Researcher: What surface of the target does this antibody Fv cover?

Modeller: It covers strands and loops on isomaltosyltransferase (CtsY) from Sporosarcina globispora, a largely polar patch with acidic side chains and an exposed tryptophan. All structures and changes in binding here are predictions, not measurements.

Researcher: The target sequence is: VEYEAEFGVQSGVSTNTNHAGYTGTGFVDGFETLGDNVAFDVSVKAAGTYTMKVRYSSGAGNGSRAIYVNNTKVTDLALPQTTSWDTWGTATFSVSLSTGLNTVKVSYDGTSSLGINFDNIAIV

The starting heavy chain (HC) and light chain (LC) are: VH: EVQLVESGGGLVQPGRSLRLSCAASGFTFRYYAIHWVRLAPGKGLEWVSGISWDSGSIGYADSVKGRFTISRDNAKNSLYLQMNSLRAEDTALYYCAKDRWYRKDSYGMDVWGQGTTVTVSS VL: QSVVTQPPSASGSLGQSVTISCTGTSSDVGGYNYVSWYQQHPGKAPKLMIFYVSKRPSGVPDRFSGSKSGNTASLTVSGLQAEDEADYYCSSYAGSNLVFGGGTKLTVL

Here is the predicted structure of the unmutated complex.
Amino acid sequence: VEYEAEFGVQSGVSTNTNHAGYTGTGFVDGFETLGDNVAFDVSVKAAGTYTMKVRYSSGAGNGSRAIYVNNTKVTDLALPQTTSWDTWGTATFSVSLSTGLNTVKVSYDGTSSLGINFDNIAIV
Amino acid sequence: EVQLVESGGGLVQPGRSLRLSCAASGFTFRYYAIHWVRLAPGKGLEWVSGISWDSGSIGYADSVKGRFTISRDNAKNSLYLQMNSLRAEDTALYYCAKDRWYRKDSYGMDVWGQGTTVTVSS
Amino acid sequence: QSVVTQPPSASGSLGQSVTISCTGTSSDVGGYNYVSWYQQHPGKAPKLMIFYVSKRPSGVPDRFSGSKSGNTASLTVSGLQAEDEADYYCSSYAGSNLVFGGGTKLTVL
């Protein structure tokens, strides 16, 4: 299931369209201040380990974003440099989710780096 | 201290050329987009040209396209504006200004110089 | 002139609020979230007051705020002080270029 960043709950960030190759109606940028994030309501029928994929662009270098599940930080996800701001990568990691509703955040916190363009997440 | 200092302005006749320079200090120049913005009497601020941190994207206002050329020398922390075929309406105070965002798109100009005056008159 | 429109003047009394509009099109103010506001006192360089529609640089008082609805961005200055009397310009990303509004002279009464 894909969750477009522009349809998540945005705090301190906004949707833009000035770079090609995003899915949906745009991408989210503006990660600059601690706590800037996009949050998603992810509902699963069974507790377990899922694969999370983050589609992003990081034209300035190797970036990172913190991932929170239900307000607990679960990783600092590396976002390796992309060839340009119009080139998109996918970063993948395993995430544990509880039965029912989970709040998943892609966040800029004290260990995060660089500006990124954030396109979507997928939970599989 | 982050600083931008423009130079090269002066009085020139229409049709002539002038080259402006902007010297940067106090920040890592090569990581930021830089712009030329002018203030003409009675007309307010006008964006003239901008150049991305890596020179990969360059823009010009329609009023100057084909006549002005922006360039940067990252080794010398310098920005340039070559102004050819000058017209009376190019008369203005020319600022250089640093974009806020590190190695990314232009979002807002957070540091400005004091400007250098260009007067185009017969 | 500019495709982005501001009122040429605005005024308010000390302690009151004033809002300055910046109206563009879907190709600039309406199409992107890259709107900035600059304050300029006579003889001084412009100062960035708001960027990214609503964010304030460090050192800018929180009585300055920005917002956007549709093709119109707004700068609101609350708790007006004498030093707020200045020219105010908006700017917007416009695809390959930046564009400025024509400027608003703010008078504090």

Modeller: Numbering is sequential along each chain, not by an antibody scheme. Residues without HC or LC belong to the target. Each trial builds on the current lead and is compared with it.

Researcher: Does predicted binding rise after changing HC Trp101 to Ser and HC Arg103 to Ala?

Modeller: No, it falls sharply, and the starting design stays. HC Trp101 rests against Gly30 and Glu32, whereas serine offers only hydrogen bonding to Glu32. Alanine keeps the backbone hydrogen bond from HC Arg103 to Trp85 but loses its packing and hydrogen bonding with Ala60. Shrinking these CDR-H3 side chains probably leaves too little surface buried, though their effects cannot be separated.

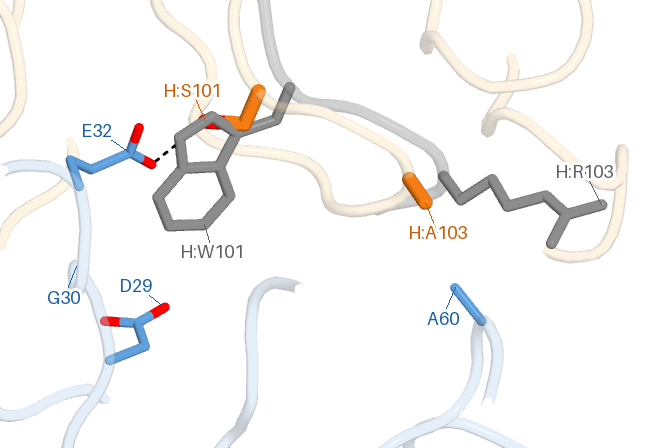
HC Trp101 to Ser and HC Arg103 to Ala, with old side chains gray, new ones orange, and target Asp29, Gly30, Glu32 and Ala60 blue. Here and below, any dashes link polar atoms that lie close in one sampled model; the text counts only contacts that most of the models share.

Researcher: Weaker or stronger: the binder with LC Phe51 to Tyr?

Modeller: Neither, by prediction, so phenylalanine stays. This framework residue lies against Glu32, and tyrosine adds a hydrogen bond to it. That bond may only repay the cost of taking water away from both groups.

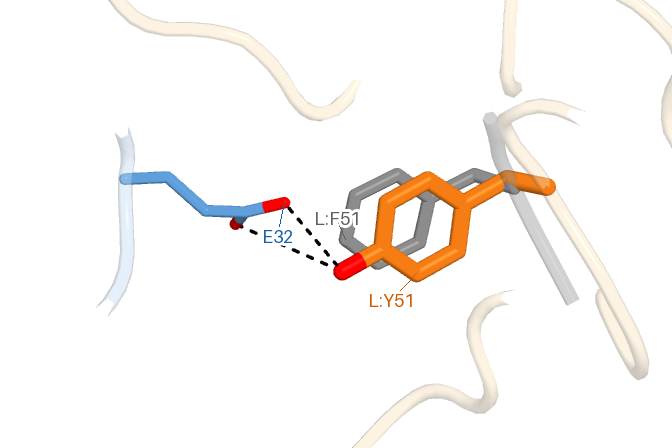
LC Phe51 to Tyr, with target Glu32.

Researcher: How is the favourability of binding affected by HC Arg30 to Asp, HC Tyr31 to Asp and LC Ser96 to Arg?

Modeller: It is predicted to go up, and this becomes the current lead. None of these positions, in CDR-H1 and CDR-L3, consistently touches the target before or after, and HC Arg103 loses its hydrogen bond to Ala60. The contacts do not explain the gain.

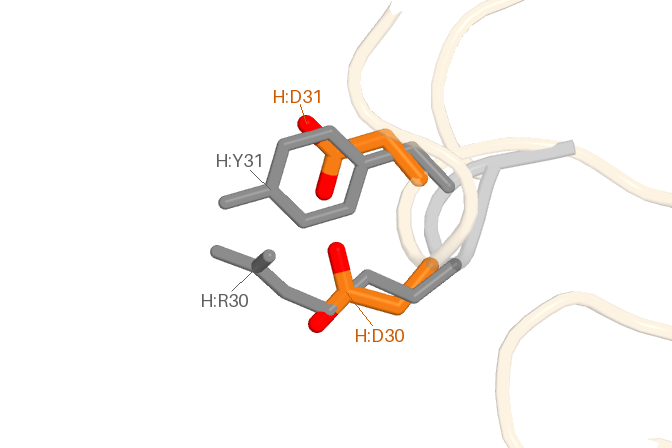
HC Arg30 to Asp and HC Tyr31 to Asp, with no target residue near enough to draw.

Researcher: With LC Tyr52 to Ser and LC Lys55 to His, would the complex be more or less stable?

Modeller: Less stable in the model, so neither is kept. In CDR-H3's neighbouring loop CDR-L2, LC Tyr52 covers Val13, Ser14, Asp29 and Gly30 and hydrogen bonds to Ser14 and Asp29, while serine makes no lasting contact. Histidine trades the salt bridge between LC Lys55 and Asp36 for a hydrogen bond and no longer reaches the Gly30 backbone. Losing either the ring or the charge could account for the decline.

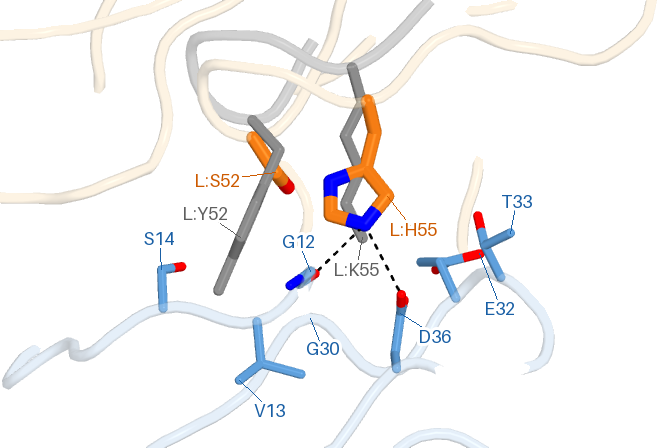
LC Tyr52 to Ser and LC Lys55 to His, with target Gly12, Val13, Ser14, Gly30 and Asp36.

Researcher: Does binding rise after HC Arg103 to Phe and LC Gly31 to Asn?

Modeller: No, predicted binding falls steeply, and the current lead stands. Beforehand, HC Arg103 engages Ala60 and Trp85, and LC Gly31 grazes Thr17. The variant cannot be placed reliably on the target, so its contacts offer no explanation.

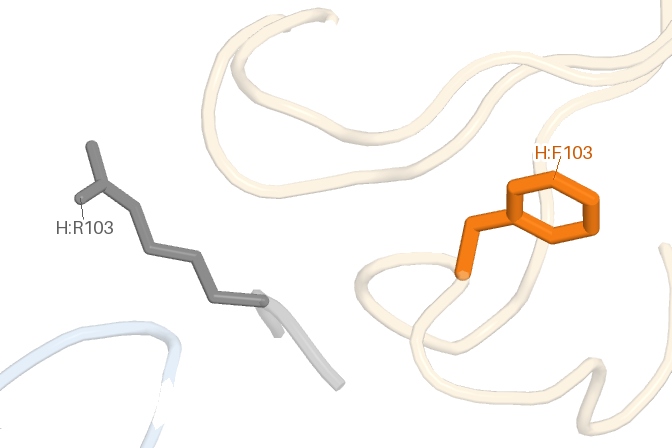
HC Arg103 to Phe, with the old binder laid onto the new pose and no target residue near enough to draw.

Researcher: Is the binder weaker or stronger with HC Trp101 to Tyr and LC Arg96 to Ser?

Modeller: Stronger, as computed, and both carry forward. Going into this trial, HC Trp101 only brushes Gly30 and Gly115. Tyrosine settles against Glu32 and Gly115 and hydrogen bonds to the Phe31 backbone, although LC Tyr52 loses hold of Val13 and Ser14. The closer fit may help, but the reversion to LC Ser96 could also matter, even without target contact.

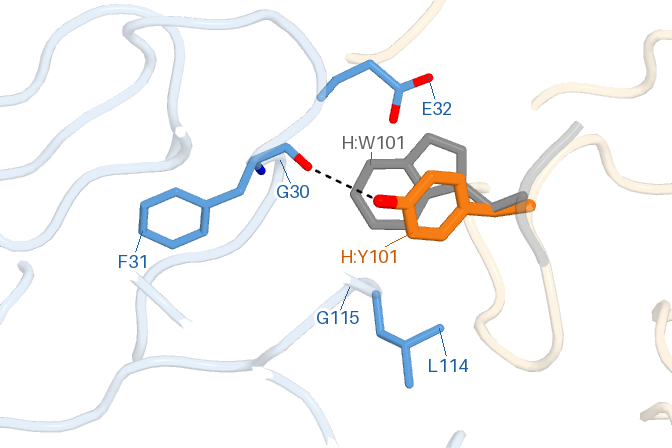
HC Trp101 to Tyr, with target Gly30, Phe31, Glu32 and Gly115.

Researcher: What happens to the favourability of binding with HC Asp31 to Tyr, HC Gly108 to Ala and HC Met109 to Phe?

Modeller: It goes down in the prediction, so the current lead stays. None of these residues holds the target in either form. Elsewhere, LC Tyr34 loses its packing against Asp29 while HC Tyr101 and LC Tyr52 gain contacts, which leaves the cause unclear.

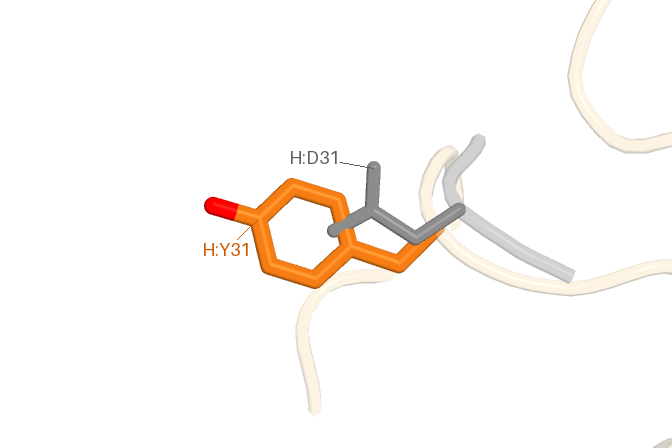
HC Asp31 to Tyr, with no target residue near enough to draw.

Researcher: Would HC Arg100 to His, HC Tyr102 to Asp and LC Gly31 to Thr make the complex more or less stable?

Modeller: Much less stable, by prediction, and all are dropped. The salt bridge from HC Arg100 to Glu32 becomes a hydrogen bond. HC Tyr102 lies against Ala60 and Leu114, whereas aspartate, a poor match for nonpolar neighbours, scarcely reaches Leu114. HC Arg103 also loses its backbone bond to Trp85, and LC Thr31 only skims Thr15 through Thr17. The CDR-H3 losses are plausible causes, though none is isolated.

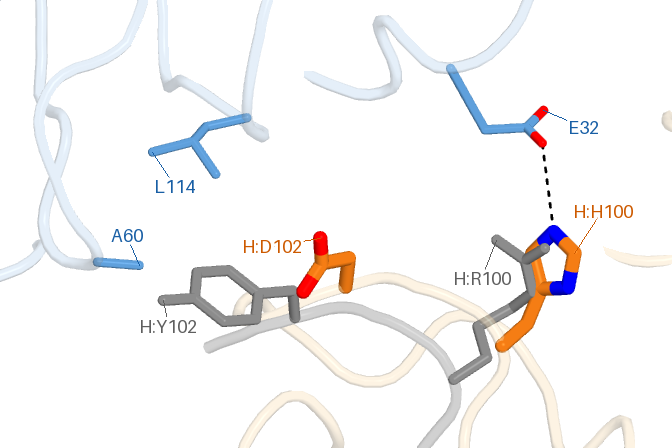
HC Arg100 to His and HC Tyr102 to Asp, with target Glu32, Ala60 and Leu114.

Researcher: Does binding rise with HC Tyr101 to Val, HC Tyr102 to Leu, HC Arg103 to Val and LC Gly31 to Gln?

Modeller: No, it is expected to fall a long way, and none is kept. In the current lead, this CDR-H3 stretch contacts Phe31, Glu32, Ala60, Trp85, Leu114 and Gly115. Smaller aliphatic side chains lack its rings and polar groups, which may matter, but there is no trustworthy pose to confirm that.

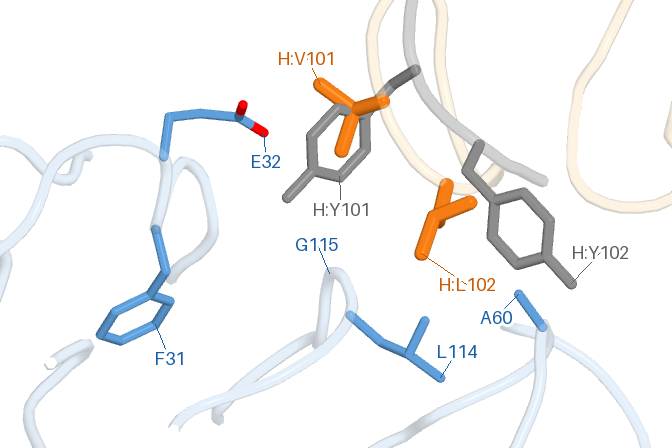
HC Tyr101 to Val and HC Tyr102 to Leu, with target Phe31, Glu32, Ala60, Leu114 and Gly115.

Researcher: Weaker or stronger: HC Tyr101 to Trp, HC Gly108 to Ala, HC Met109 to Phe and LC Ser54 to Tyr together?

Modeller: Stronger in the model, making this the current lead. LC Tyr54 reaches surface that serine does not, resting on Gly12 and hydrogen bonding to Ser14 and the Val13 backbone. LC Tyr52 regains contact with Val13 and Ser14. HC Trp101 gives up the bond to Phe31 but lies against Gly30 and hydrogen bonds to Glu32. HC Ala108 and HC Phe109 remain off the target. No single replacement can take the credit.

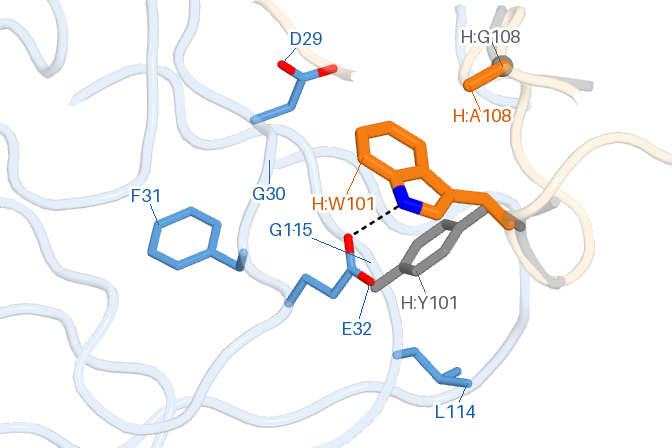
HC Tyr101 to Trp and HC Gly108 to Ala, with target Asp29, Gly30, Phe31 and Glu32.

Researcher: How do HC Arg103 to Leu, LC Tyr32 to Ser and LC Asn33 to Thr affect the favourability of binding?

Modeller: It is computed to go down greatly, so the current lead holds. In CDR-L1, LC Tyr32 leans on Asn18, while LC Asn33 sits against Ser14 and hydrogen bonds with Thr15 and Asn16. Altering these alongside HC Arg103 may disturb separate parts of the interface at once, but the new pose is too uncertain to interpret.

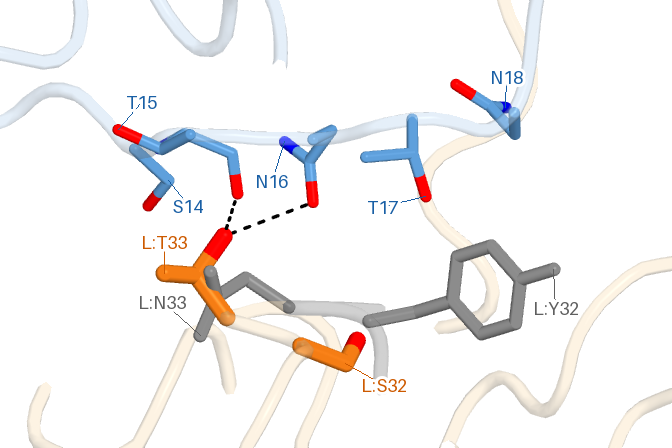
LC Tyr32 to Ser and LC Asn33 to Thr, with target Ser14 through Asn18.

Researcher: Is the complex more or less stable with HC Ala33 to Thr, HC Asp105 to Glu and LC Tyr54 to Ser?

Modeller: About equally stable, by prediction, and the current lead is retained. Neither HC position has a persistent contact before or after. Serine gives up the contacts of LC Tyr54 with Gly12, Val13 and Ser14, so these may be worth less than they appear.

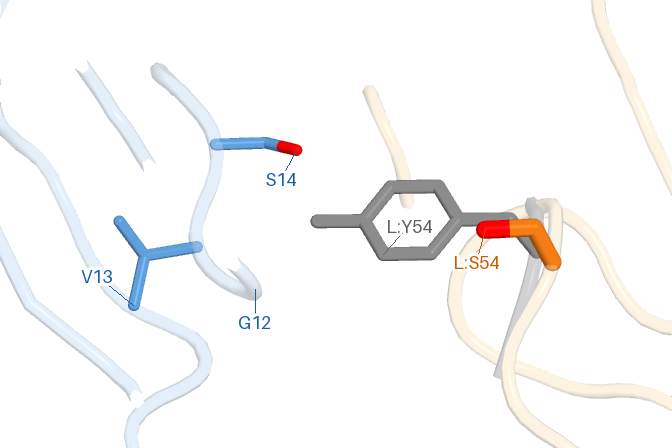
LC Tyr54 to Ser, with target Gly12, Val13 and Ser14.

Researcher: Does binding rise after HC Asp54 to Tyr, HC Asp105 to Glu and LC Tyr54 to Ser?

Modeller: No, modelled binding falls, and these are set aside. The contacts lost match those of the previous trial. HC Asp54, in CDR-H2, has no regular contact with the target, nor does its replacement, so the contacts leave the difference unexplained.

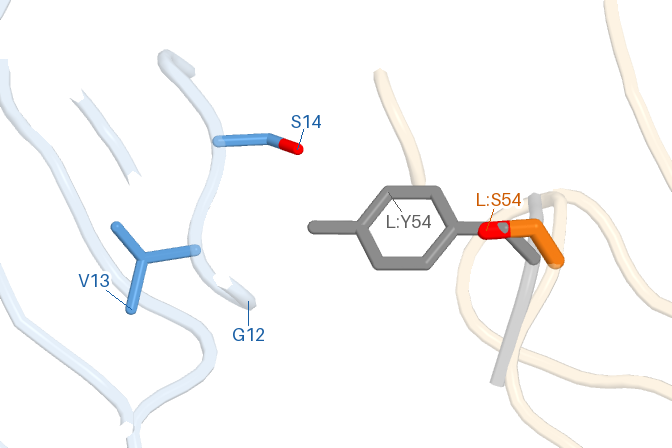
LC Tyr54 to Ser, beside target Gly12, Val13 and Ser14.

Researcher: Weaker or stronger: just HC Asp105 to Glu and LC Tyr54 to Ser?

Modeller: Neither, in the prediction, so the current lead stays. The same tyrosine contacts disappear, suggesting they add little, unless the glutamate compensates. Comparing these related trials points to HC Asp54 to Tyr as harmful and HC Ala33 to Thr as roughly neutral.

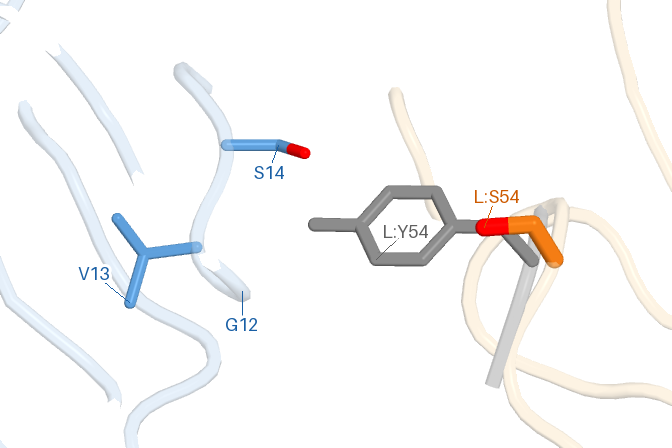
LC Tyr54 to Ser, shown with target Gly12, Val13 and Ser14.

Researcher: Which design is best overall?

Modeller: The one carrying HC Arg30 to Asp, HC Tyr31 to Asp, HC Gly108 to Ala, HC Met109 to Phe and LC Ser54 to Tyr. It is predicted to bind far better than the start, with a confidently modelled interface. Its sequence is: VH: EVQLVESGGGLVQPGRSLRLSCAASGFTFDDYAIHWVRLAPGKGLEWVSGISWDSGSIGYADSVKGRFTISRDNAKNSLYLQMNSLRAEDTALYYCAKDRWYRKDSYAFDVWGQGTTVTVSS VL: QSVVTQPPSASGSLGQSVTISCTGTSSDVGGYNYVSWYQQHPGKAPKLMIFYVYKRPSGVPDRFSGSKSGNTASLTVSGLQAEDEADYYCSSYAGSNLVFGGGTKLTVL

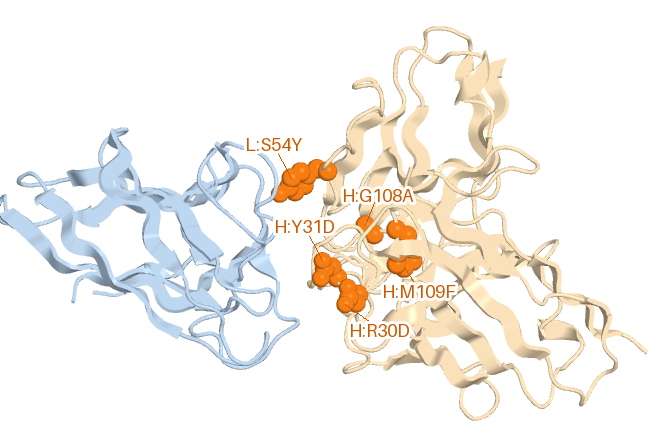
The whole final complex, with the target pale blue, the binder pale orange and side chains that differ from the start as orange spheres.

Researcher: What does this target want from a binder?

Modeller: The predictions favour positive side chains facing its acids: HC Arg100 at Glu32, HC Lys104 at Asp29 and LC Lys55 at Asp36. They also favour aromatic cover, with HC Trp101 or HC Tyr101 near Glu32, HC Tyr102 over Ala60 and Leu114, and LC Tyr52 across Ser14 and Asp29. LC Tyr32, LC Asn33 and LC Tyr34 supply rings and hydrogen bonds along Ser14 through Asn18. HC Arg103 seems worth keeping, since every trial replacing it fares far worse, although always alongside other replacements.

Away from the interface, the predictions lean toward HC Asp54, and less certainly HC Asp31, over tyrosine, for reasons the contacts do not show. They argue against swapping the central rings for small or aliphatic side chains, or giving up the salt bridges. Extra contacts, such as those of LC Tyr51 or LC Tyr54, do not by themselves ensure stronger predicted binding.